# Nanobody substitutions against a DUF3718 protein

Our target was a DUF3718 domain-containing protein from Colwelliaceae.

Target sequence: MNNSKLTLTTGALVIASSLFLSSSIQAAGMSSYMENALIDVCKAAKSNNTIRFSYTVKSYRLKTQTVALKVVCNGENISEFAANHGANKTADRLNEALGDVSIEDVALNDSEKLYVNF

Starting nanobody: EVQLVESGGGLVQPGRSLTLSCAASGFELKYFIMGWYRQAPGKQRELVAAISVRSTYYADSVKGRFTISRDNAKNSIYLQMNSLRPEDTALYYCARLRFGWGANSPSVWGQGTQVTVSS

Backbone model:
């Protein structure tokens, strides 16, 4: 039986899931891998290096528009986060990705936000 | 220090026009969603118009009469108000909106400029 290691592995399966842990995880519902990826994306946005930013987003197989819409860095939307840190080039890149999205859709949208803190 | 300073309010007759101005300091407004709110006596503050990189928004009550614009060189936004009506009487505020929470939670407010439309 042991079992306690398998039980931990079973717990890990539940972590990846839509179960009751998903209800409590609903506020935090992403893997450590994705959390670290989005932290890297936030740091790349802050760097004001658009080449680094684009490679970071692409290396994690993310889309810039999805990042611009959904990622919140330390309580700020990622484009605002970049701008508030003087990263005007990456802020421009992120705002261009949002250019076709309606203010009405964004402002009233219940879209799922992806929060990271670091 | 981050600030928004409105100007251009006043007393005008119905049917006339006014242009409101809002100058931003401490940040570059082109990177943010900016908006104009108004608060009529006894009413809640409401979003009148907003502008982002390529998009504008107008409340139904002002569509076709009001135009929001931006001048990045002057770090300013404007509200051109045509065909003014008595119901447009309000204190008008410039605001920096939060992306995705725009109407509900601006991050910076101006002090406001009064617009009074009366015979």
């Amino acid at each position: 039986m042991n079992n306690s290691k398998l039980t931990l592995t079973t717990g890990a399966l539940v972590i990846a899931s839509s179960l009751f842990l998903s209800s409590s995880i609903q506020a935090a519902g992403m893997s450590s891998y994705m959390e670290n990826a989005l932290i890297d994306v936030c740091k790349a946005a802050k760097s004001n290096n658009t080449i680094r930013f684009s490679y970071t987003v692409k290396s994690y197989r993310l889309k810039t528009q999805t990042v611009a819409l959904k990622v919140v860095c330390n309580g700020e939307n990622i484009s605002e986060f970049a701008a508030n840190h003087g990263a005007n080039k990456t802020a421009d890149r992120l705002n261009e990705a949002l250019g076709d999205v309606s203010i009405e859709d964004v402002a009233l949208n219940d879209s799922e936000k992806l929060y990271v803190n670091f | 220090e981050v600030q928004l300073v409105e100007s251009g309010g006043g007393l005008v007759q119905p049917g006339r026009s006014l242009t409101l101005s809002c100058a931003a300091s401490g940040f570059e407004l082109k990177y943010f969603i900016m908006g104009w709110y108004r608060q009529a006596p006894g009413k809640q503050r409401e979003l009148v118009a907003a502008i982002s990189v390529r998009s504008t928004y107008y409340a139904d009550s002002v569509k076709g009469r009001f135009t929001i614009s931006r001048d990045n060189a002057k770090n300013s936004i404007y509200l051109q108000m045509n065909s003014l009506r008595p119901e447009d009487t309000a204190l008008y505020y410039c605001a920096r909106l939060r992306f995705g929470w725009g109407a509900n939670s601006p991050s910076v407010w101006g002090q406001g400029t009064q617009v009074t439309v009366s015979s």

Every structure, and every verdict on whether a change helped, hurt or maintained binding, came from computation rather than measurement.

## The CDR2 surface and its surroundings

The first trial was A50V in the nanobody's CDR2, numbering sequentially along the chain. The alanine rested against target I103. Predicted affinity fell. The variant could not be placed reliably on the target, so we can only suspect that the branched valine lacked room.

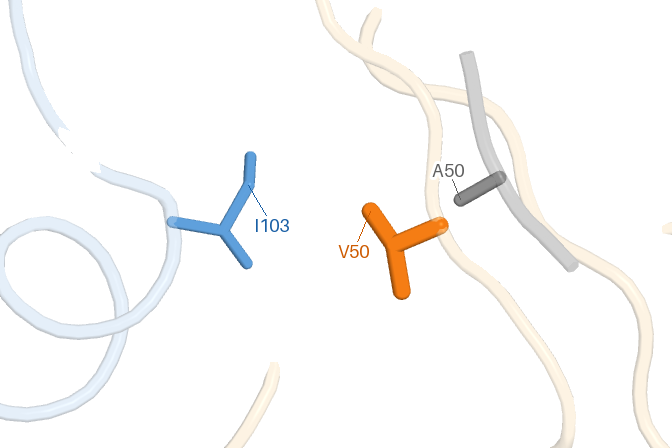
A50V beside target I103, with the old side chain gray, the new one orange and target residues blue. Each close-up shows one of several predicted models, with close polar atoms joined by dashes; the discussion ignores those that don't recur across predictions.

Next came T56Q, at a threonine that only grazed target I103. This was predicted to be neutral, and the starting design remained the current lead. Glutamine made the same glancing contact, suggesting a peripheral position.

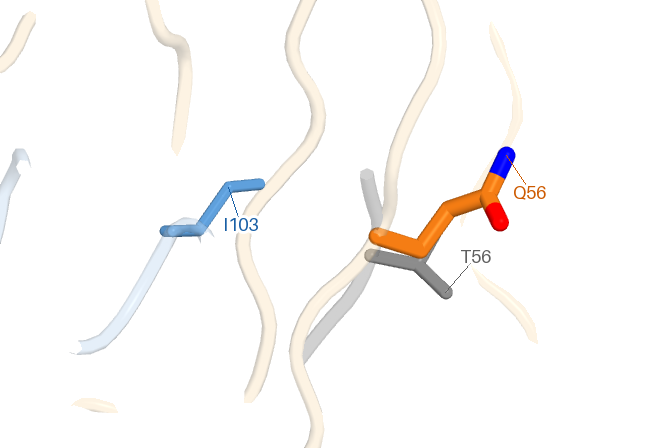
T56Q beside target I103.

Trial 3 paired T56V with G100K in CDR3. The threonine skimmed target I103, and the glycine brushed target V106, A107 and K113. Together they were predicted to weaken binding, and no dependable pose emerged. Lysine might have crowded the loop or repelled target K113, but neither substitution was tested alone.

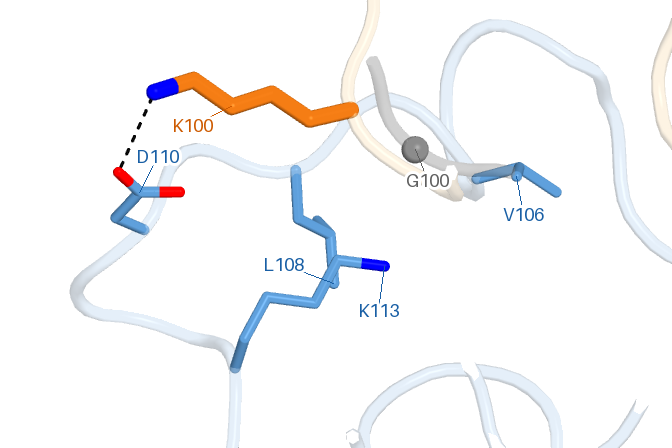
G100K with target V106, L108, D110 and K113.

## The CDR1 and CDR2 contacts

Trial 4, E28S, shortened a CDR1 glutamate that lightly touched target N88. Predicted affinity held steady, and the substitution was not kept. Serine found no lasting partner and some CDR3 contacts rearranged, so the glutamate had probably contributed little.

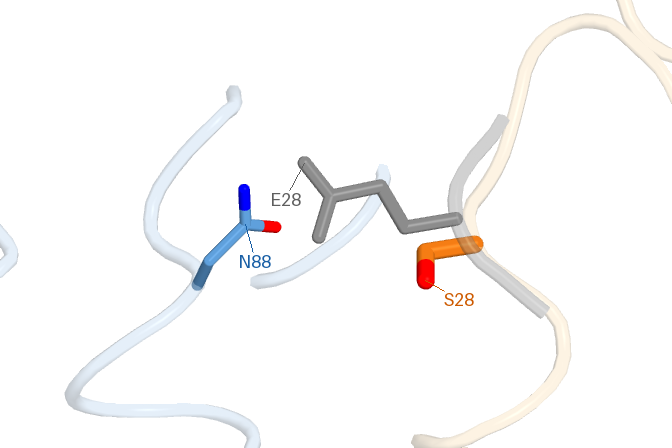
E28S near target N88.

Trial 5 was Y57E, at a CDR2 tyrosine lying against target I103 and E104. The predicted effect was negative. There was no trustworthy pose to inspect, but the substitution plausibly cost ring packing while putting a negative charge beside target E104.

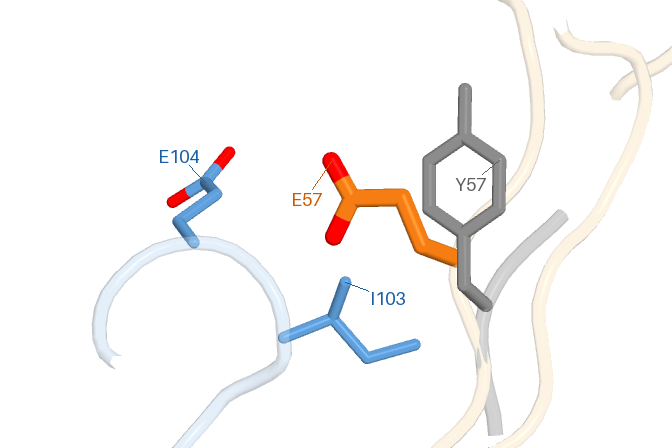
Y57E with target I103 and E104.

In trial 6, Y31S removed a CDR1 ring that lay across target A83, N88, A91 and D92, at a residue whose backbone hydrogen-bonded to target N95. By the model, this variant was less likely to bind. Its placement was uncertain; serine was perhaps too short to span that helical patch.

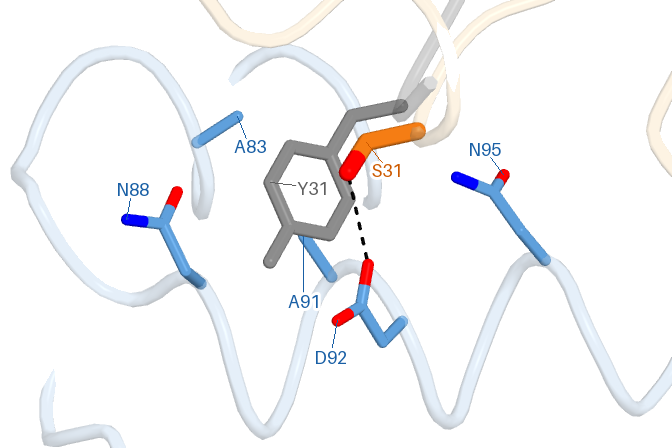
Y31S with target A83, N88, A91, D92 and N95.

Trial 7, Y57N, returned to the tyrosine covering target I103 and E104. It was predicted to be deleterious and gave no reliable complex. Since asparagine is uncharged, loss of the ring offered a better common explanation for Y57N and Y57E than repulsion did.

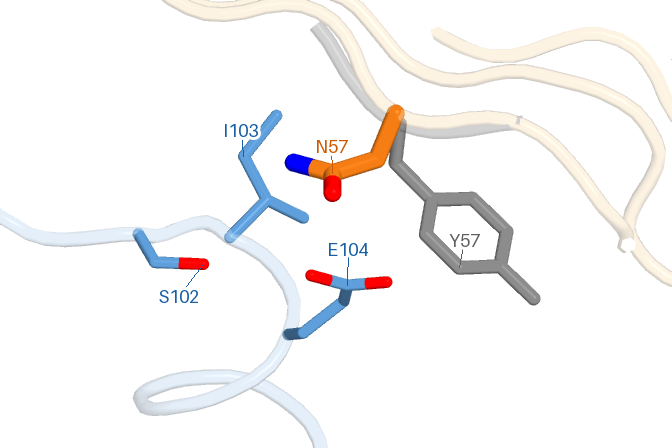
Y57N laid onto the earlier design's pose, with target S102, I103 and E104.

Trial 8, Y31D, replaced the tyrosine on the target patch around A91 and D92. Predicted affinity dropped, again without a well-defined pose. Aspartate may have repelled target D92, though short reach would account for both this result and the one with serine.

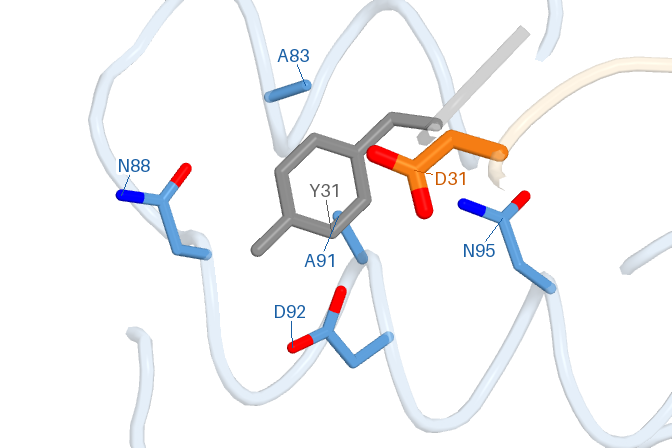
Y31D with target A83, N88, A91, D92 and N95.

## Around target I103 and E80

Still on the starting design, trial 9 introduced S52L at a CDR2 serine touching target I103. Predicted affinity rose sharply, and this variant became the current lead. Leucine met the same isoleucine, probably burying more of its nonpolar surface than a small, polar serine could. Elsewhere, the backbone of binder K30 gained a hydrogen bond to target N95, while binder V53 and F99 gained packing against target G99 and E80, respectively.

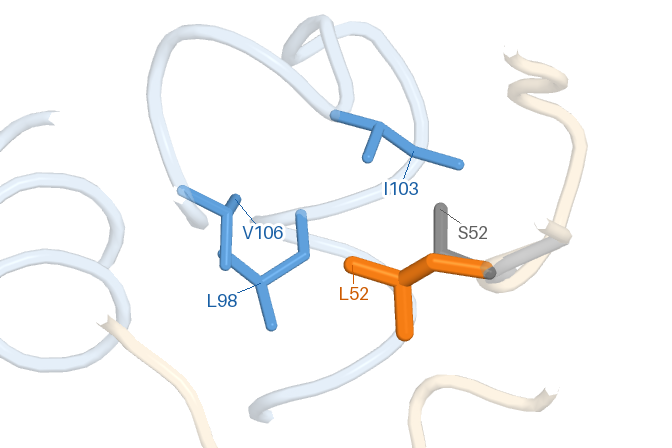
S52L with target L98, I103 and V106, the old binder laid onto the new pose.

Trial 10 combined E28L with F99R. The glutamate grazed target N88, while the CDR3 phenylalanine sat among target N77, E80, L98 and V106. The pair was predicted to strengthen binding, and both joined L52 in the current lead.

Leucine still made only slight contact with target N88. Arginine retained much of the packing, hydrogen-bonded to target N77, S79 and N95, and formed a salt bridge with target E80. Its long stem and charged tip seemed suited to this partly polar site, although this trial could not divide the credit.

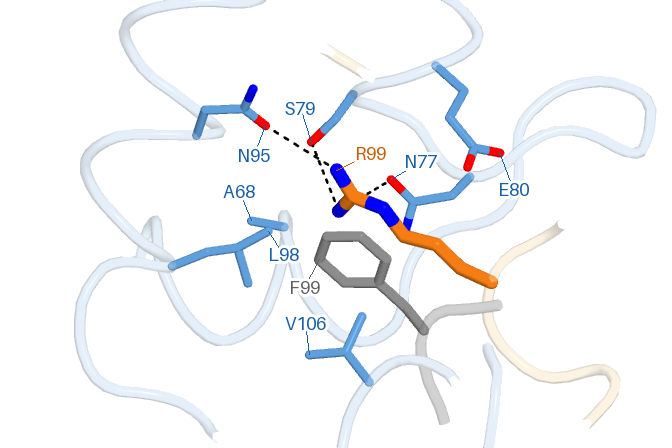
F99R with target residues including N77, S79, E80, N95 and V106.

Trial 11 brought I33Y and Y57H together. The CDR1 isoleucine touched target A107, and the tyrosine covered target I103 and E104. The predicted effect was negative, so neither was carried forward. The new Y33 contacted target I103 instead, while H57 stayed against I103 and hydrogen-bonded to target E104. That bond may not have repaid the altered packing, but either substitution could have been responsible.

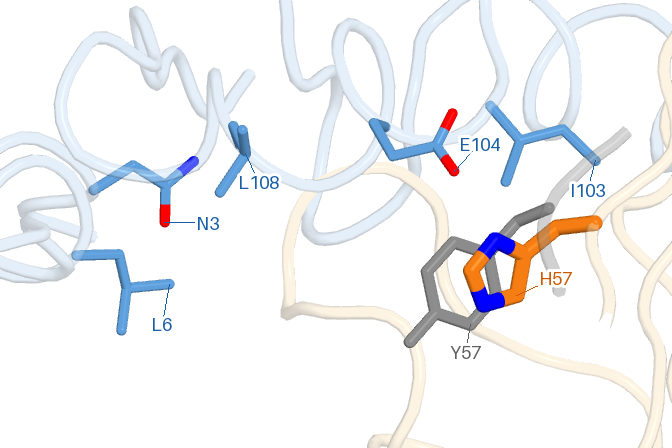
Y57H with target residues including I103, E104 and L108.

## Where CDR1 and CDR3 meet target N95

Trial 12 was Y31Q. In the current lead, the tyrosine lay over target A83, N88, A91 and D92, and hydrogen-bonded to D92. The substitution was predicted to be beneficial and was kept alongside L28, L52 and R99.

Glutamine preserved packing with target A83 and A91 and hydrogen-bonded to target D92, N95 and the backbone of N88. Binder L28 also settled against target N88. Unlike serine or aspartate, glutamine apparently had the length to cover the patch and reach its polar groups.

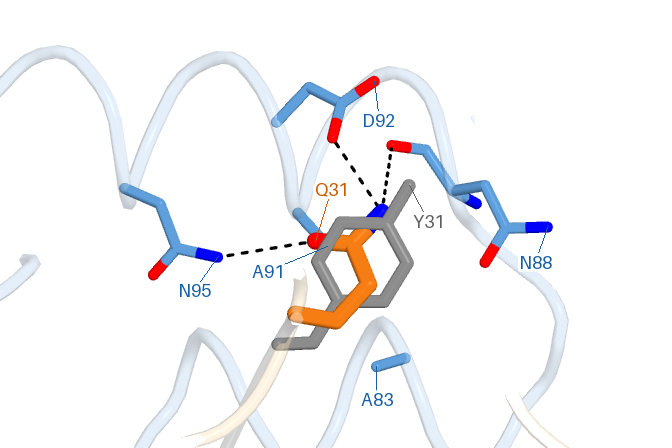
Y31Q with target A83, N88, A91, D92 and N95.

Trial 13 combined T56Q, at the fringe of target I103, with R99F, at the arginine linked to target S79, E80 and N95. Predicted affinity fell steeply. The pose shifted, phenylalanine packed without those polar bonds, and binder Q31 lost a hydrogen bond to target N95. T56Q had been neutral in the starting design, which made losing arginine the likelier cause.

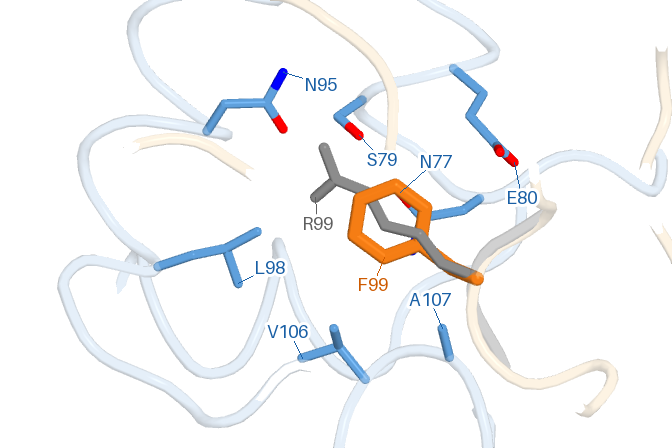
R99F with target residues including S79, E80, N95 and L98, the old binder laid onto the new pose.

Trial 14 coupled R99F with G102R. The arginine held the salt bridge to target E80, and the CDR3 glycine shared a backbone hydrogen bond with target A107. Predicted binding was about unchanged, so the current lead stayed. F99 again lacked arginine's side-chain bonds, but R102 kept the backbone bond, leaned on target A107 and formed a salt bridge with target E104. A gain at one position may have offset a loss at the other.

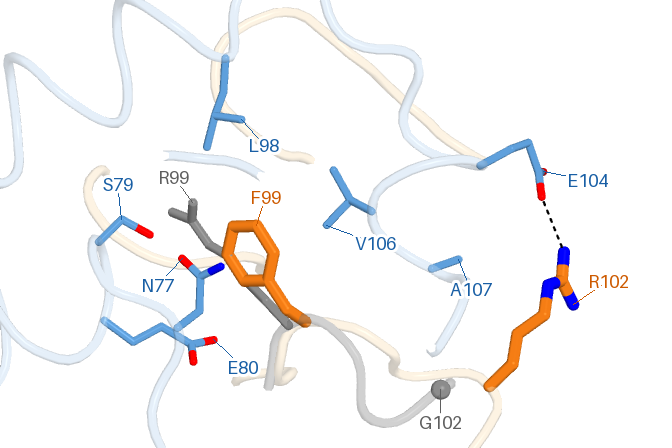
R99F and G102R with target residues including E80, E104, V106 and A107.

Trial 15, R99L, changed only the arginine that joined target S79, E80 and N95. The model made this variant less likely to bind than the current lead. Leucine nestled against target N77, V106 and A107 and made backbone hydrogen bonds, but the salt bridge was gone, as was a bond from binder Q31 to target N95. Nonpolar bulk seemed unable to replace that polar network.

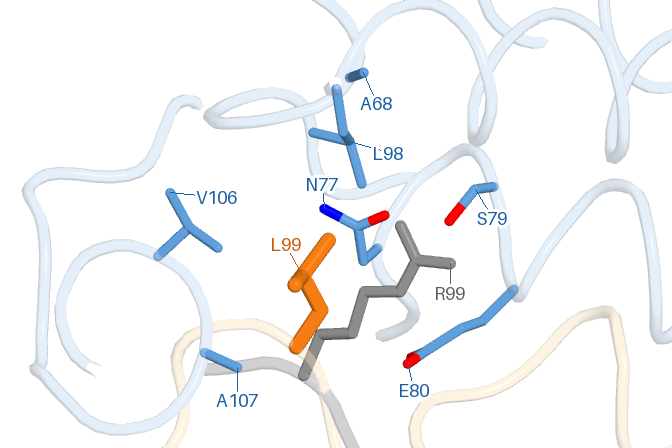
R99L with target residues including N77, E80, V106 and A107.

Trial 16 combined L28E and R99F, replacing the leucine against target N88 and the arginine paired with target E80. This was predicted to weaken binding greatly. Glutamate scarcely reached target N88, phenylalanine offered no salt bridge, and binder Q31 again lost a bond to target N95. Losing arginine probably mattered, though position 28 may have added to the cost.

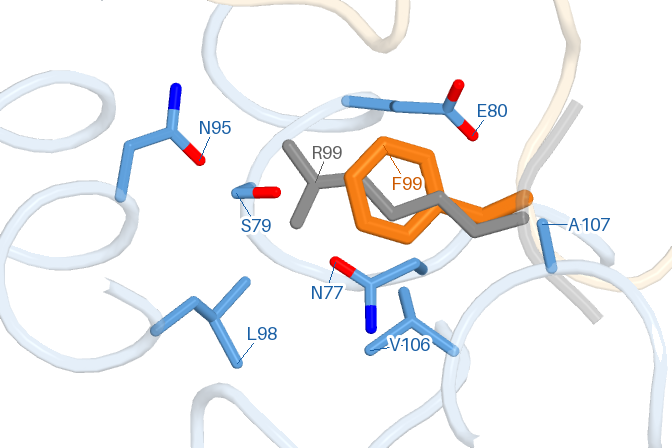
R99F with target residues including N77, S79, E80, N95 and L98.

## The interface as a whole

The best design overall came from trial 12. It carried E28L, Y31Q, S52L and F99R, had a confidently modelled interface, and was predicted to bind far better than the start.

Final nanobody: EVQLVESGGGLVQPGRSLTLSCAASGFLLKQFIMGWYRQAPGKQRELVAAILVRSTYYADSVKGRFTISRDNAKNSIYLQMNSLRPEDTALYYCARLRRGWGANSPSVWGQGTQVTVSS

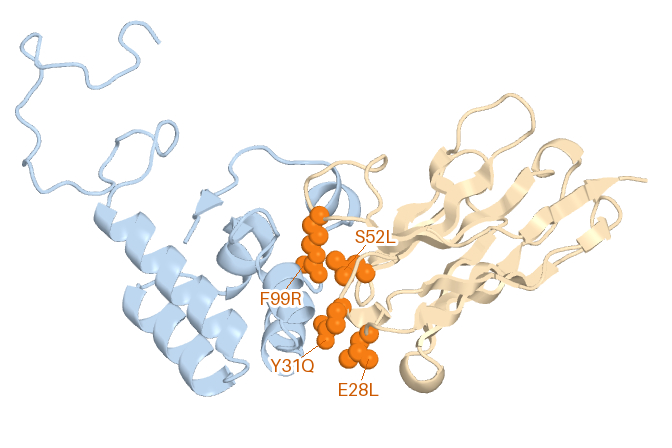
The final complex, with the target pale blue, the binder pale orange and side chains that differ from the start as orange spheres.

So what did this target want from a binder? The predictions favored a nonpolar leucine at binder position 52, by target I103 and V106. At position 31 they favored glutamine, long enough to pack while bonding to target D92 and N95. At position 99 they favored arginine, pairing with target E80 and reaching target S79 and N95. Tyrosine remained the preferred cover at position 57, while the case for leucine at 28 was never isolated.

The predictions argued against short polar residues at binder positions 31 and 57, valine in place of alanine at 50, and a purely hydrophobic side chain at 99 without compensation elsewhere. They also suggested care with binder residues 100 to 102, whose backbone bonded to that of target V106 and A107.